The target is immunity protein 50 of a polymorphic toxin system from Actinomyces.

Target sequence: MTRPKIEDERAGPPPGGVDLSTVRGMEELDGVFPGKSLDRSRILDTTVELDYRSGAVVLRLSVLGVPETRPPWWEEHCNGLSMSLSYQGDVWIRAESDGTGDDLALRSSADGGVAMVLASRGSRIRVRASACVLRGFEPMLYGSSCYAY

Starting binder: MKAKLIMIDKEGKEYEIEAKVEKIDGKNILKIKVGQLNISAPLDNMKEEDLEKILDFLSGYTGYPVELEIEEEEQ

Predicted complex (target, then binder):
Amino acid sequence: MTRPKIEDERAGPPPGGVDLSTVRGMEELDGVFPGKSLDRSRILDTTVELDYRSGAVVLRLSVLGVPETRPPWWEEHCNGLSMSLSYQGDVWIRAESDGTGDDLALRSSADGGVAMVLASRGSRIRVRASACVLRGFEPMLYGSSCYAY
Amino acid sequence: MKAKLIMIDKEGKEYEIEAKVEKIDGKNILKIKVGQLNISAPLDNMKEEDLEKILDFLSGYTGYPVELEIEEEEQ
């Protein structure tokens, strides 16, 4: 006897979106990321750095797209945003070899901390920390190879 | 200048991890890349405590002990 399987839709970010709700200090970017969700198709580049003096792990993102409602600080000619997310406080990081494709996930931990997973081409980085804080951001222009006006 | 990161498995076999020293504005900067993890560290005034933090972090990240050899005028 086979039970029918009914997949229910869960509350939370839509599939394919990166949930930004765990990131502190995102108030200036609310209009850039509606619903505190980052569409994965907008992610141009990801970089992970150790700030060894503080012990923080910094996730740098380059994100394509002009927000429909531009914040006051948005520069008219820019088509994207560069941003840095600092994972700080009791930081733990591990490399794993079982990643499948490219993916980025930001999550809460049970004890009020945060976690991040970045999977790329057969490898995965897993990070845990007490907090994730927006460290900085700036508008950018991606793909400019403009010539003659 | 040369920098050499050695990862040591549980049988004692050594594997080299990519690291290099670049001179930027007259300062020697140790650059390490392991997978997607990047570290940039000024060497000229690095404390032994700072180096130990980097090596401990890399050992946790890789799952194997990591040692750093820095060669200036000797092996």

All structures and outcomes here are computed predictions, so real binding may differ.

The first mutant changed binder isoleucine 39 to proline, at a strand position that rested against the target's Leu50. Predicted affinity fell. The binder shifted, and the proline lay against the target's Val48 and Ile125 instead. Proline restricts the backbone and lacks an amide hydrogen, so it probably distorted the strand that pairs with the target.

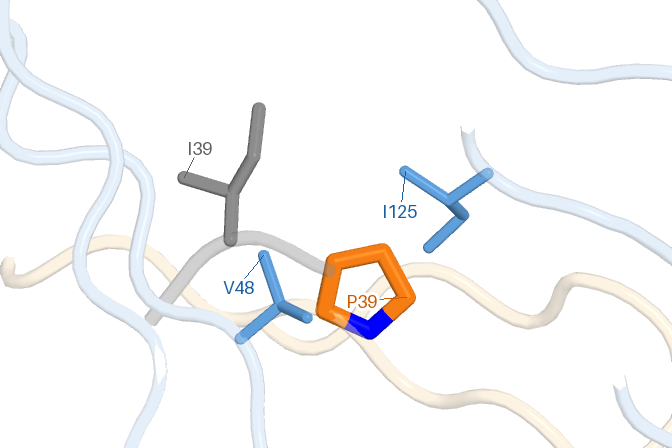
Isoleucine 39 to proline, with the old side chain in gray overlaid on the new pose, the new one in orange, and target Val48 and Ile125 in blue. The close-ups each come from a single predicted structure, whose polar contacts are dashed; a bond that most other predictions lack is treated as absent in the text.

In the binder's helix, phenylalanine 57 to leucine replaced a ring that touched the target's Leu50, Val57 and Ile93. The modelled interaction got much weaker. The binder could no longer be placed reliably, which suggests that this hydrophobic patch needed a broader side chain than leucine.

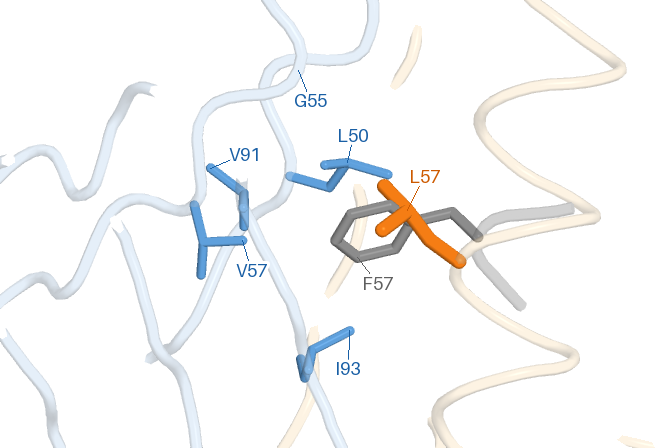
Phenylalanine 57 to leucine, with target Leu50, Val57 and Ile93.

Aspartate 44 to glutamate lengthened a binder loop residue that had no consistent contact with the target. This mutant was predicted to bind more tightly and became the parent sequence. The glutamate also stayed clear of the target, and although binder Leu37 now met the target's Leu50, the contacts did not clearly explain the gain.

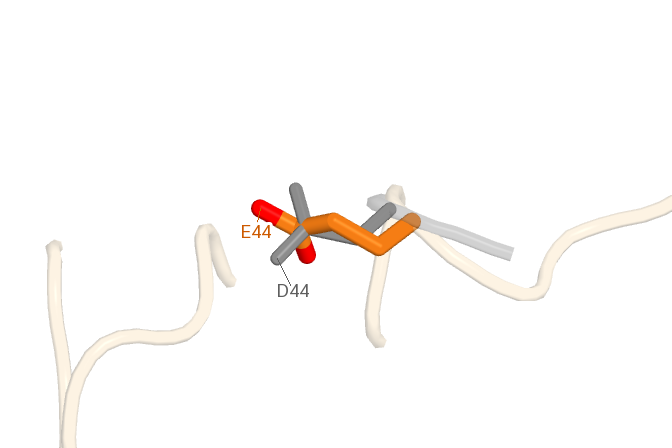
Aspartate 44 to glutamate, with no target residue near enough to show.

Lysine 27 to glutamate came together with asparagine 38 to arginine, both in binder strands. The lysine had no regular partner, while the asparagine touched the target's Thr47 and Glu49 and made backbone hydrogen bonds with its Val48 and Leu50. Predicted affinity rose, and both mutations joined the parent sequence. Glu27 formed a salt bridge with the target's Arg53, and Arg38 kept the asparagine's contacts, placing a positive charge beside the target's Glu49. Better charge matching may have outweighed some packing lost by binder Leu37, but neither mutation was tested alone.

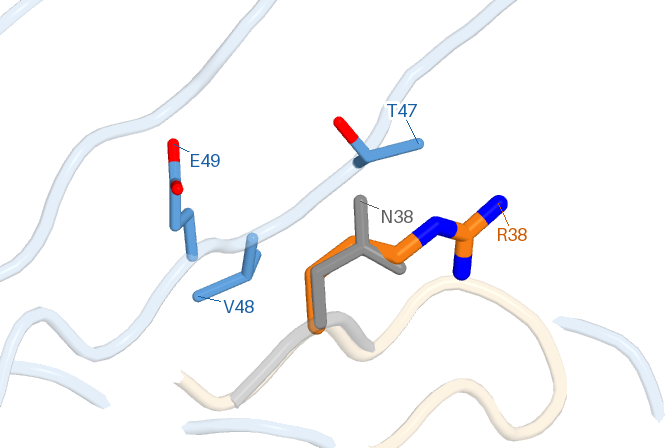
Asparagine 38 to arginine, with target Thr47, Val48 and Glu49.

The next mutant combined alanine 41 to phenylalanine, in the pairing strand, with tyrosine 61 to threonine, in the helix. The alanine sat against the target's Tyr52; the tyrosine covered the target's Ala95, Ser123 and Ile125, with a backbone hydrogen bond to Ser123. The pair was expected to reduce affinity greatly. Phe41 still met the target's Tyr52, but Thr61 only grazed the surface. Either crowding at 41 or the missing ring at 61 could have been responsible.

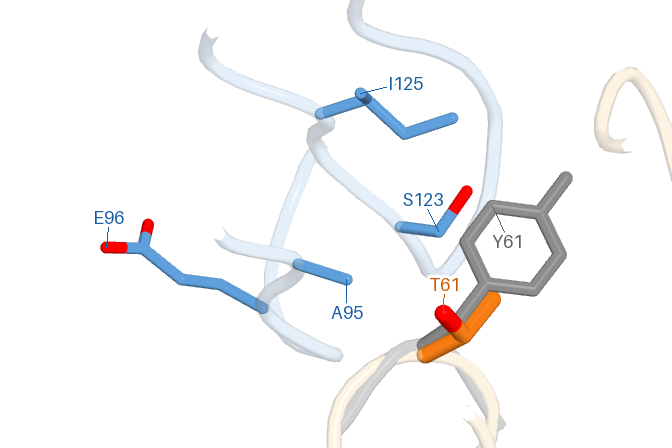
Tyrosine 61 to threonine, with target Ala95, Ser123 and Ile125.

Phenylalanine 57 to histidine and glycine 60 to leucine both altered the binder's helix. In the parent sequence, the ring now lay on the target's Leu50, Ile93, Arg94 and Ala95, and the glycine shared a backbone hydrogen bond with the target's Ser97. The modelled interaction weakened. His57 kept target Leu50 and hydrogen-bonded to target Tyr52 but lost its other partners, while Leu60 retained the backbone bond and reached target Ala95. Poorer hydrophobic packing by histidine is a plausible cause, though the leucine may have contributed.

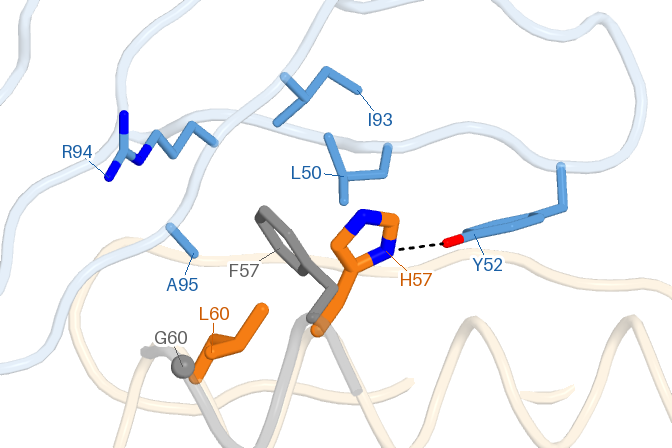
Phenylalanine 57 to histidine and glycine 60 to leucine, with target Leu50, Tyr52, Ile93 and Ala95.

Phenylalanine 57 to tyrosine added just a hydroxyl to the ring on that same patch. Predicted affinity fell sharply. The tyrosine touched the target's Leu50 and Ile93 but no longer its Arg94 or Ala95, perhaps because a polar tip was hard to accommodate in a snug, nonpolar site.

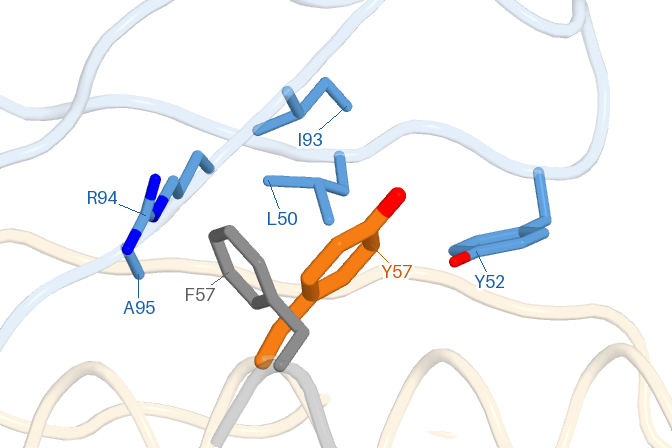
Phenylalanine 57 to tyrosine, with target Leu50, Ile93, Arg94 and Ala95.

Back in the binder's pairing strand, arginine 38 to histidine accompanied alanine 41 to glutamate. The arginine had contacted the target's Thr47 and Glu49, and the alanine its Tyr52. This mutant was predicted to bind far more weakly, and no dependable arrangement of the complex emerged. Removing a positive charge and adding a negative one may both have been unfavorable beside a target strand bearing Glu49 and Asp51.

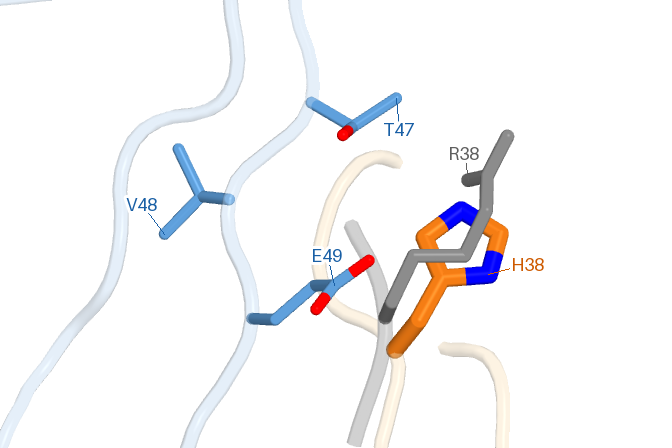
Arginine 38 to histidine, with target Thr47, Val48 and Glu49.

Tyrosine 61 to tryptophan enlarged the helix residue lying over the target's Ala95, Ser123 and Ile125. The change was expected to reduce affinity. Tryptophan preserved the bond to target Ser123 but traded contact with Ala95 for Arg124, suggesting that the larger ring could not sit where tyrosine had.

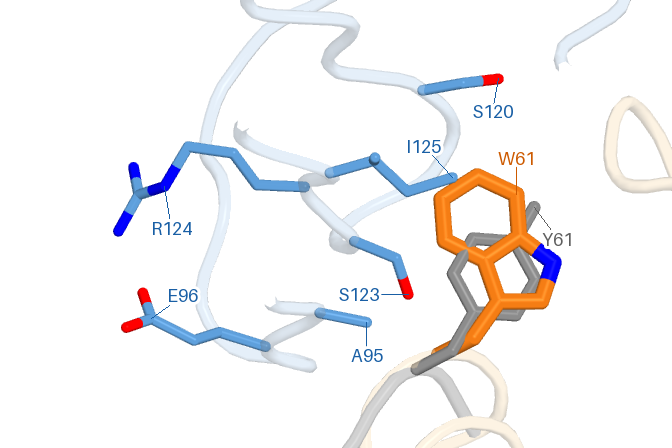
Tyrosine 61 to tryptophan, with target Ala95, Ser123, Arg124 and Ile125.

Alanine 41 to asparagine put an amide where the binder's methyl group had met the target's Tyr52. The modelled interaction became far weaker, and the binder's placement was uncertain. Together with the phenylalanine and glutamate mutants, this hinted that the position had room only for something small, although only asparagine was tried alone.

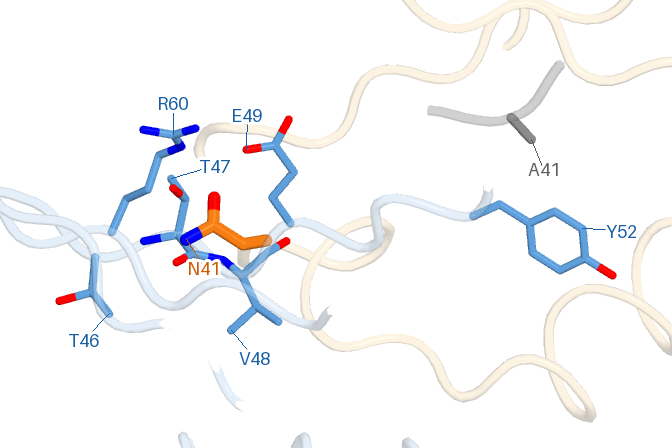
Alanine 41 to asparagine, overlaid on the parent's pose, with target residues including Glu49 and Tyr52.

Tyrosine 61 to aspartate exchanged the ring on the target's Ala95, Ser123 and Ile125 for a short acid. Predicted affinity dropped steeply. The aspartate touched the target's Glu96 and hydrogen-bonded to its Ser97, while binder Gly60 lost its own bond to that serine. The new polar contacts apparently could not replace a well-fitted ring.

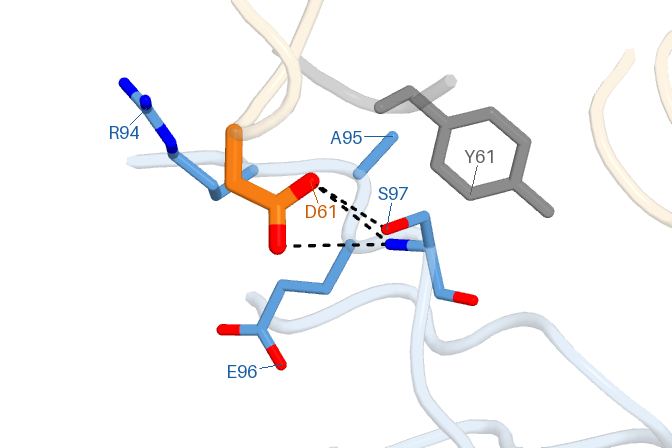
Tyrosine 61 to aspartate, with target Ala95, Glu96 and Ser97.

Isoleucine 39 to phenylalanine was paired with serine 40 to glutamate. In the binder strand, the isoleucine touched the target's Leu50, and the serine made backbone hydrogen bonds with the target's Leu50 and Tyr52. Weaker binding was predicted. Those contacts survived, with Phe39 also reaching target Tyr52 and Glu40 meeting target Asp51. Repulsion between the acids or the ring's bulk may have cost more than the extra contact offered.

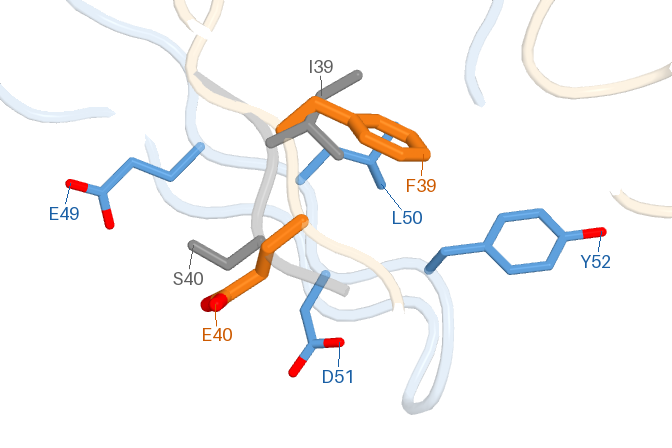
Isoleucine 39 to phenylalanine and serine 40 to glutamate, with target Leu50, Asp51 and Tyr52.

Threonine 62 to histidine changed a binder helix residue that only brushed the target's Ser97. It was expected to reduce affinity substantially. Histidine made the same glancing contact, so the interface offered no explanation; an effect on the binder's own fold is possible.

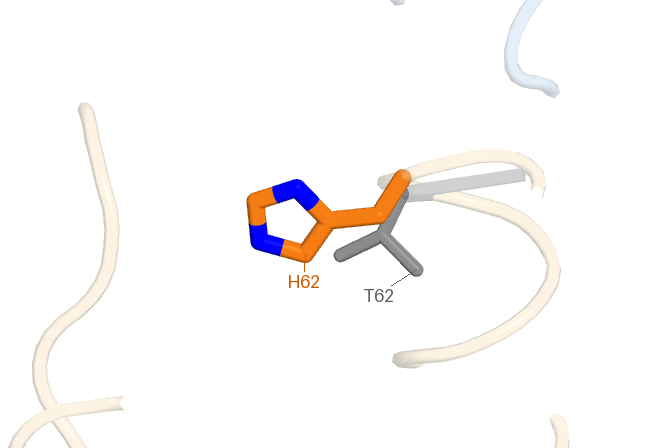
Threonine 62 to histidine, with no target residue close enough to draw.

Isoleucine 39 to threonine placed a smaller, more polar residue at the strand position facing the target's Leu50. The modelled interaction weakened greatly. Threonine still touched that leucine and hydrogen-bonded to its backbone, but the binder moved, losing the Glu27 salt bridge and Arg38's packing. As with proline, the shift suggested that isoleucine's hydrophobic shape helped seat the strand.

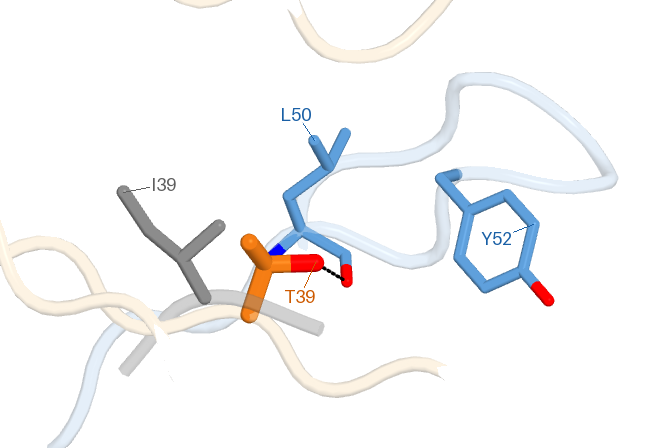
Isoleucine 39 to threonine, with target Leu50 and Tyr52.

Glutamate 27 to tyrosine and isoleucine 54 to methionine altered, respectively, the strand residue paired with the target's Arg53 and a helix residue against its Tyr52. Predicted affinity fell a long way. Met54 maintained its contact, but the salt bridge vanished, and the binder shifted so that its Ser40 lost the backbone bonds to the target. The bridge may have helped hold the binder in place, though the methionine's effect could not be separated.

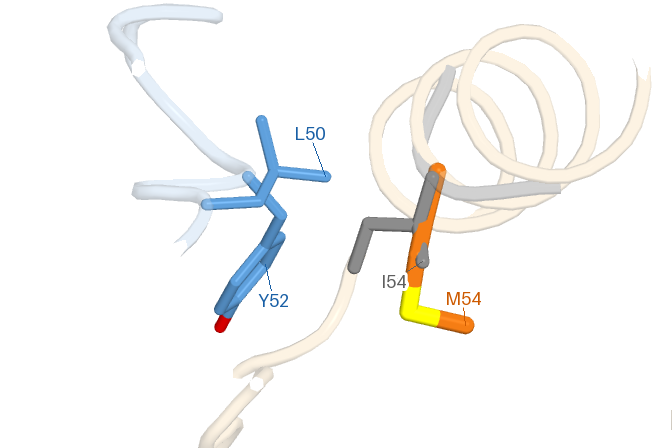
Isoleucine 54 to methionine, with target Leu50 and Tyr52.

Glycine 60 to aspartate added a side chain where the binder's helix made a backbone bond with the target's Ser97. The modelled interaction got stronger, and the mutation entered the parent sequence. Asp60 kept the bond and settled against target Ala95, while binder Leu37 regained contact with target Leu50. Added packing or a less flexible helix may have helped. Leucine had made similar contacts here, but any benefit could have been masked by the accompanying His57.

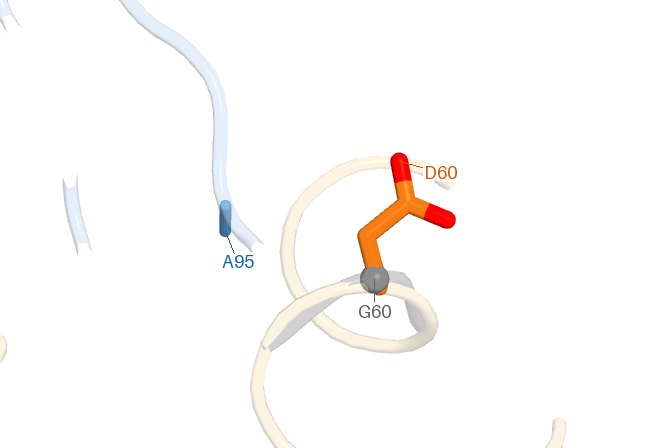
Glycine 60 to aspartate, with target Ala95.

Serine 40 to asparagine was combined with serine 59 to alanine. The first serine bonded through its backbone to the target's Leu50 and Tyr52; the second, in the binder's helix, had no lasting target contact. Predicted affinity was essentially unchanged, and the parent sequence was retained. Asn40 kept the backbone bonds and added a hydrogen bond to the target's Glu49, which perhaps only replaced one to water.

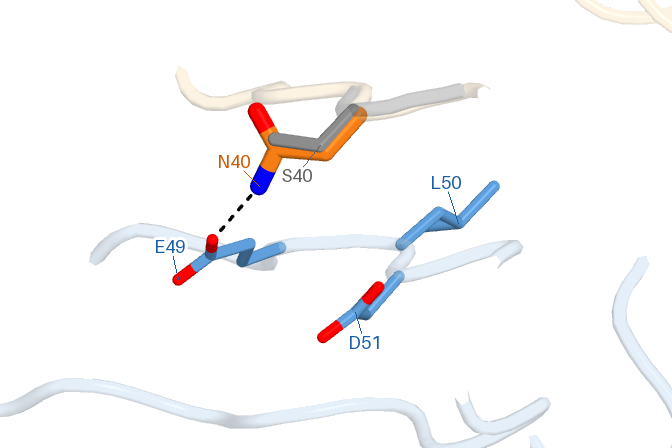
Serine 40 to asparagine, with target Glu49, Leu50 and Asp51.

The best design carried lysine 27 to glutamate, asparagine 38 to arginine, aspartate 44 to glutamate and glycine 60 to aspartate. It was predicted to bind far more tightly than the starting binder, through a confidently modelled interface.

Final binder: MKAKLIMIDKEGKEYEIEAKVEKIDGENILKIKVGQLRISAPLENMKEEDLEKILDFLSDYTGYPVELEIEEEEQ

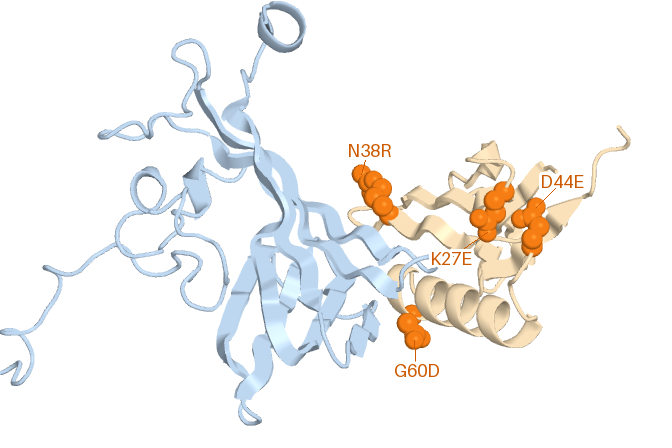
The final complex, with the target in pale blue, the binder in pale orange and the mutated side chains as orange spheres.

The predictions favor a binder that pairs its backbone with the target's Val48, Leu50 and Tyr52 through positions 36, 38 and 40, with hydrophobic isoleucine at 39 and small alanine at 41. In the helix, they favor phenylalanine at 57 against target Leu50 and Ile93, tyrosine at 61 over target Ala95 and Ile125, and aspartate rather than glycine at 60. Charge matching also appears useful, with an acid at 27 facing target Arg53 and arginine at 38 beside target Glu49. They disfavor proline or threonine at 39, larger residues at 41, histidine at 62, and even close aromatic substitutes at 57 and 61.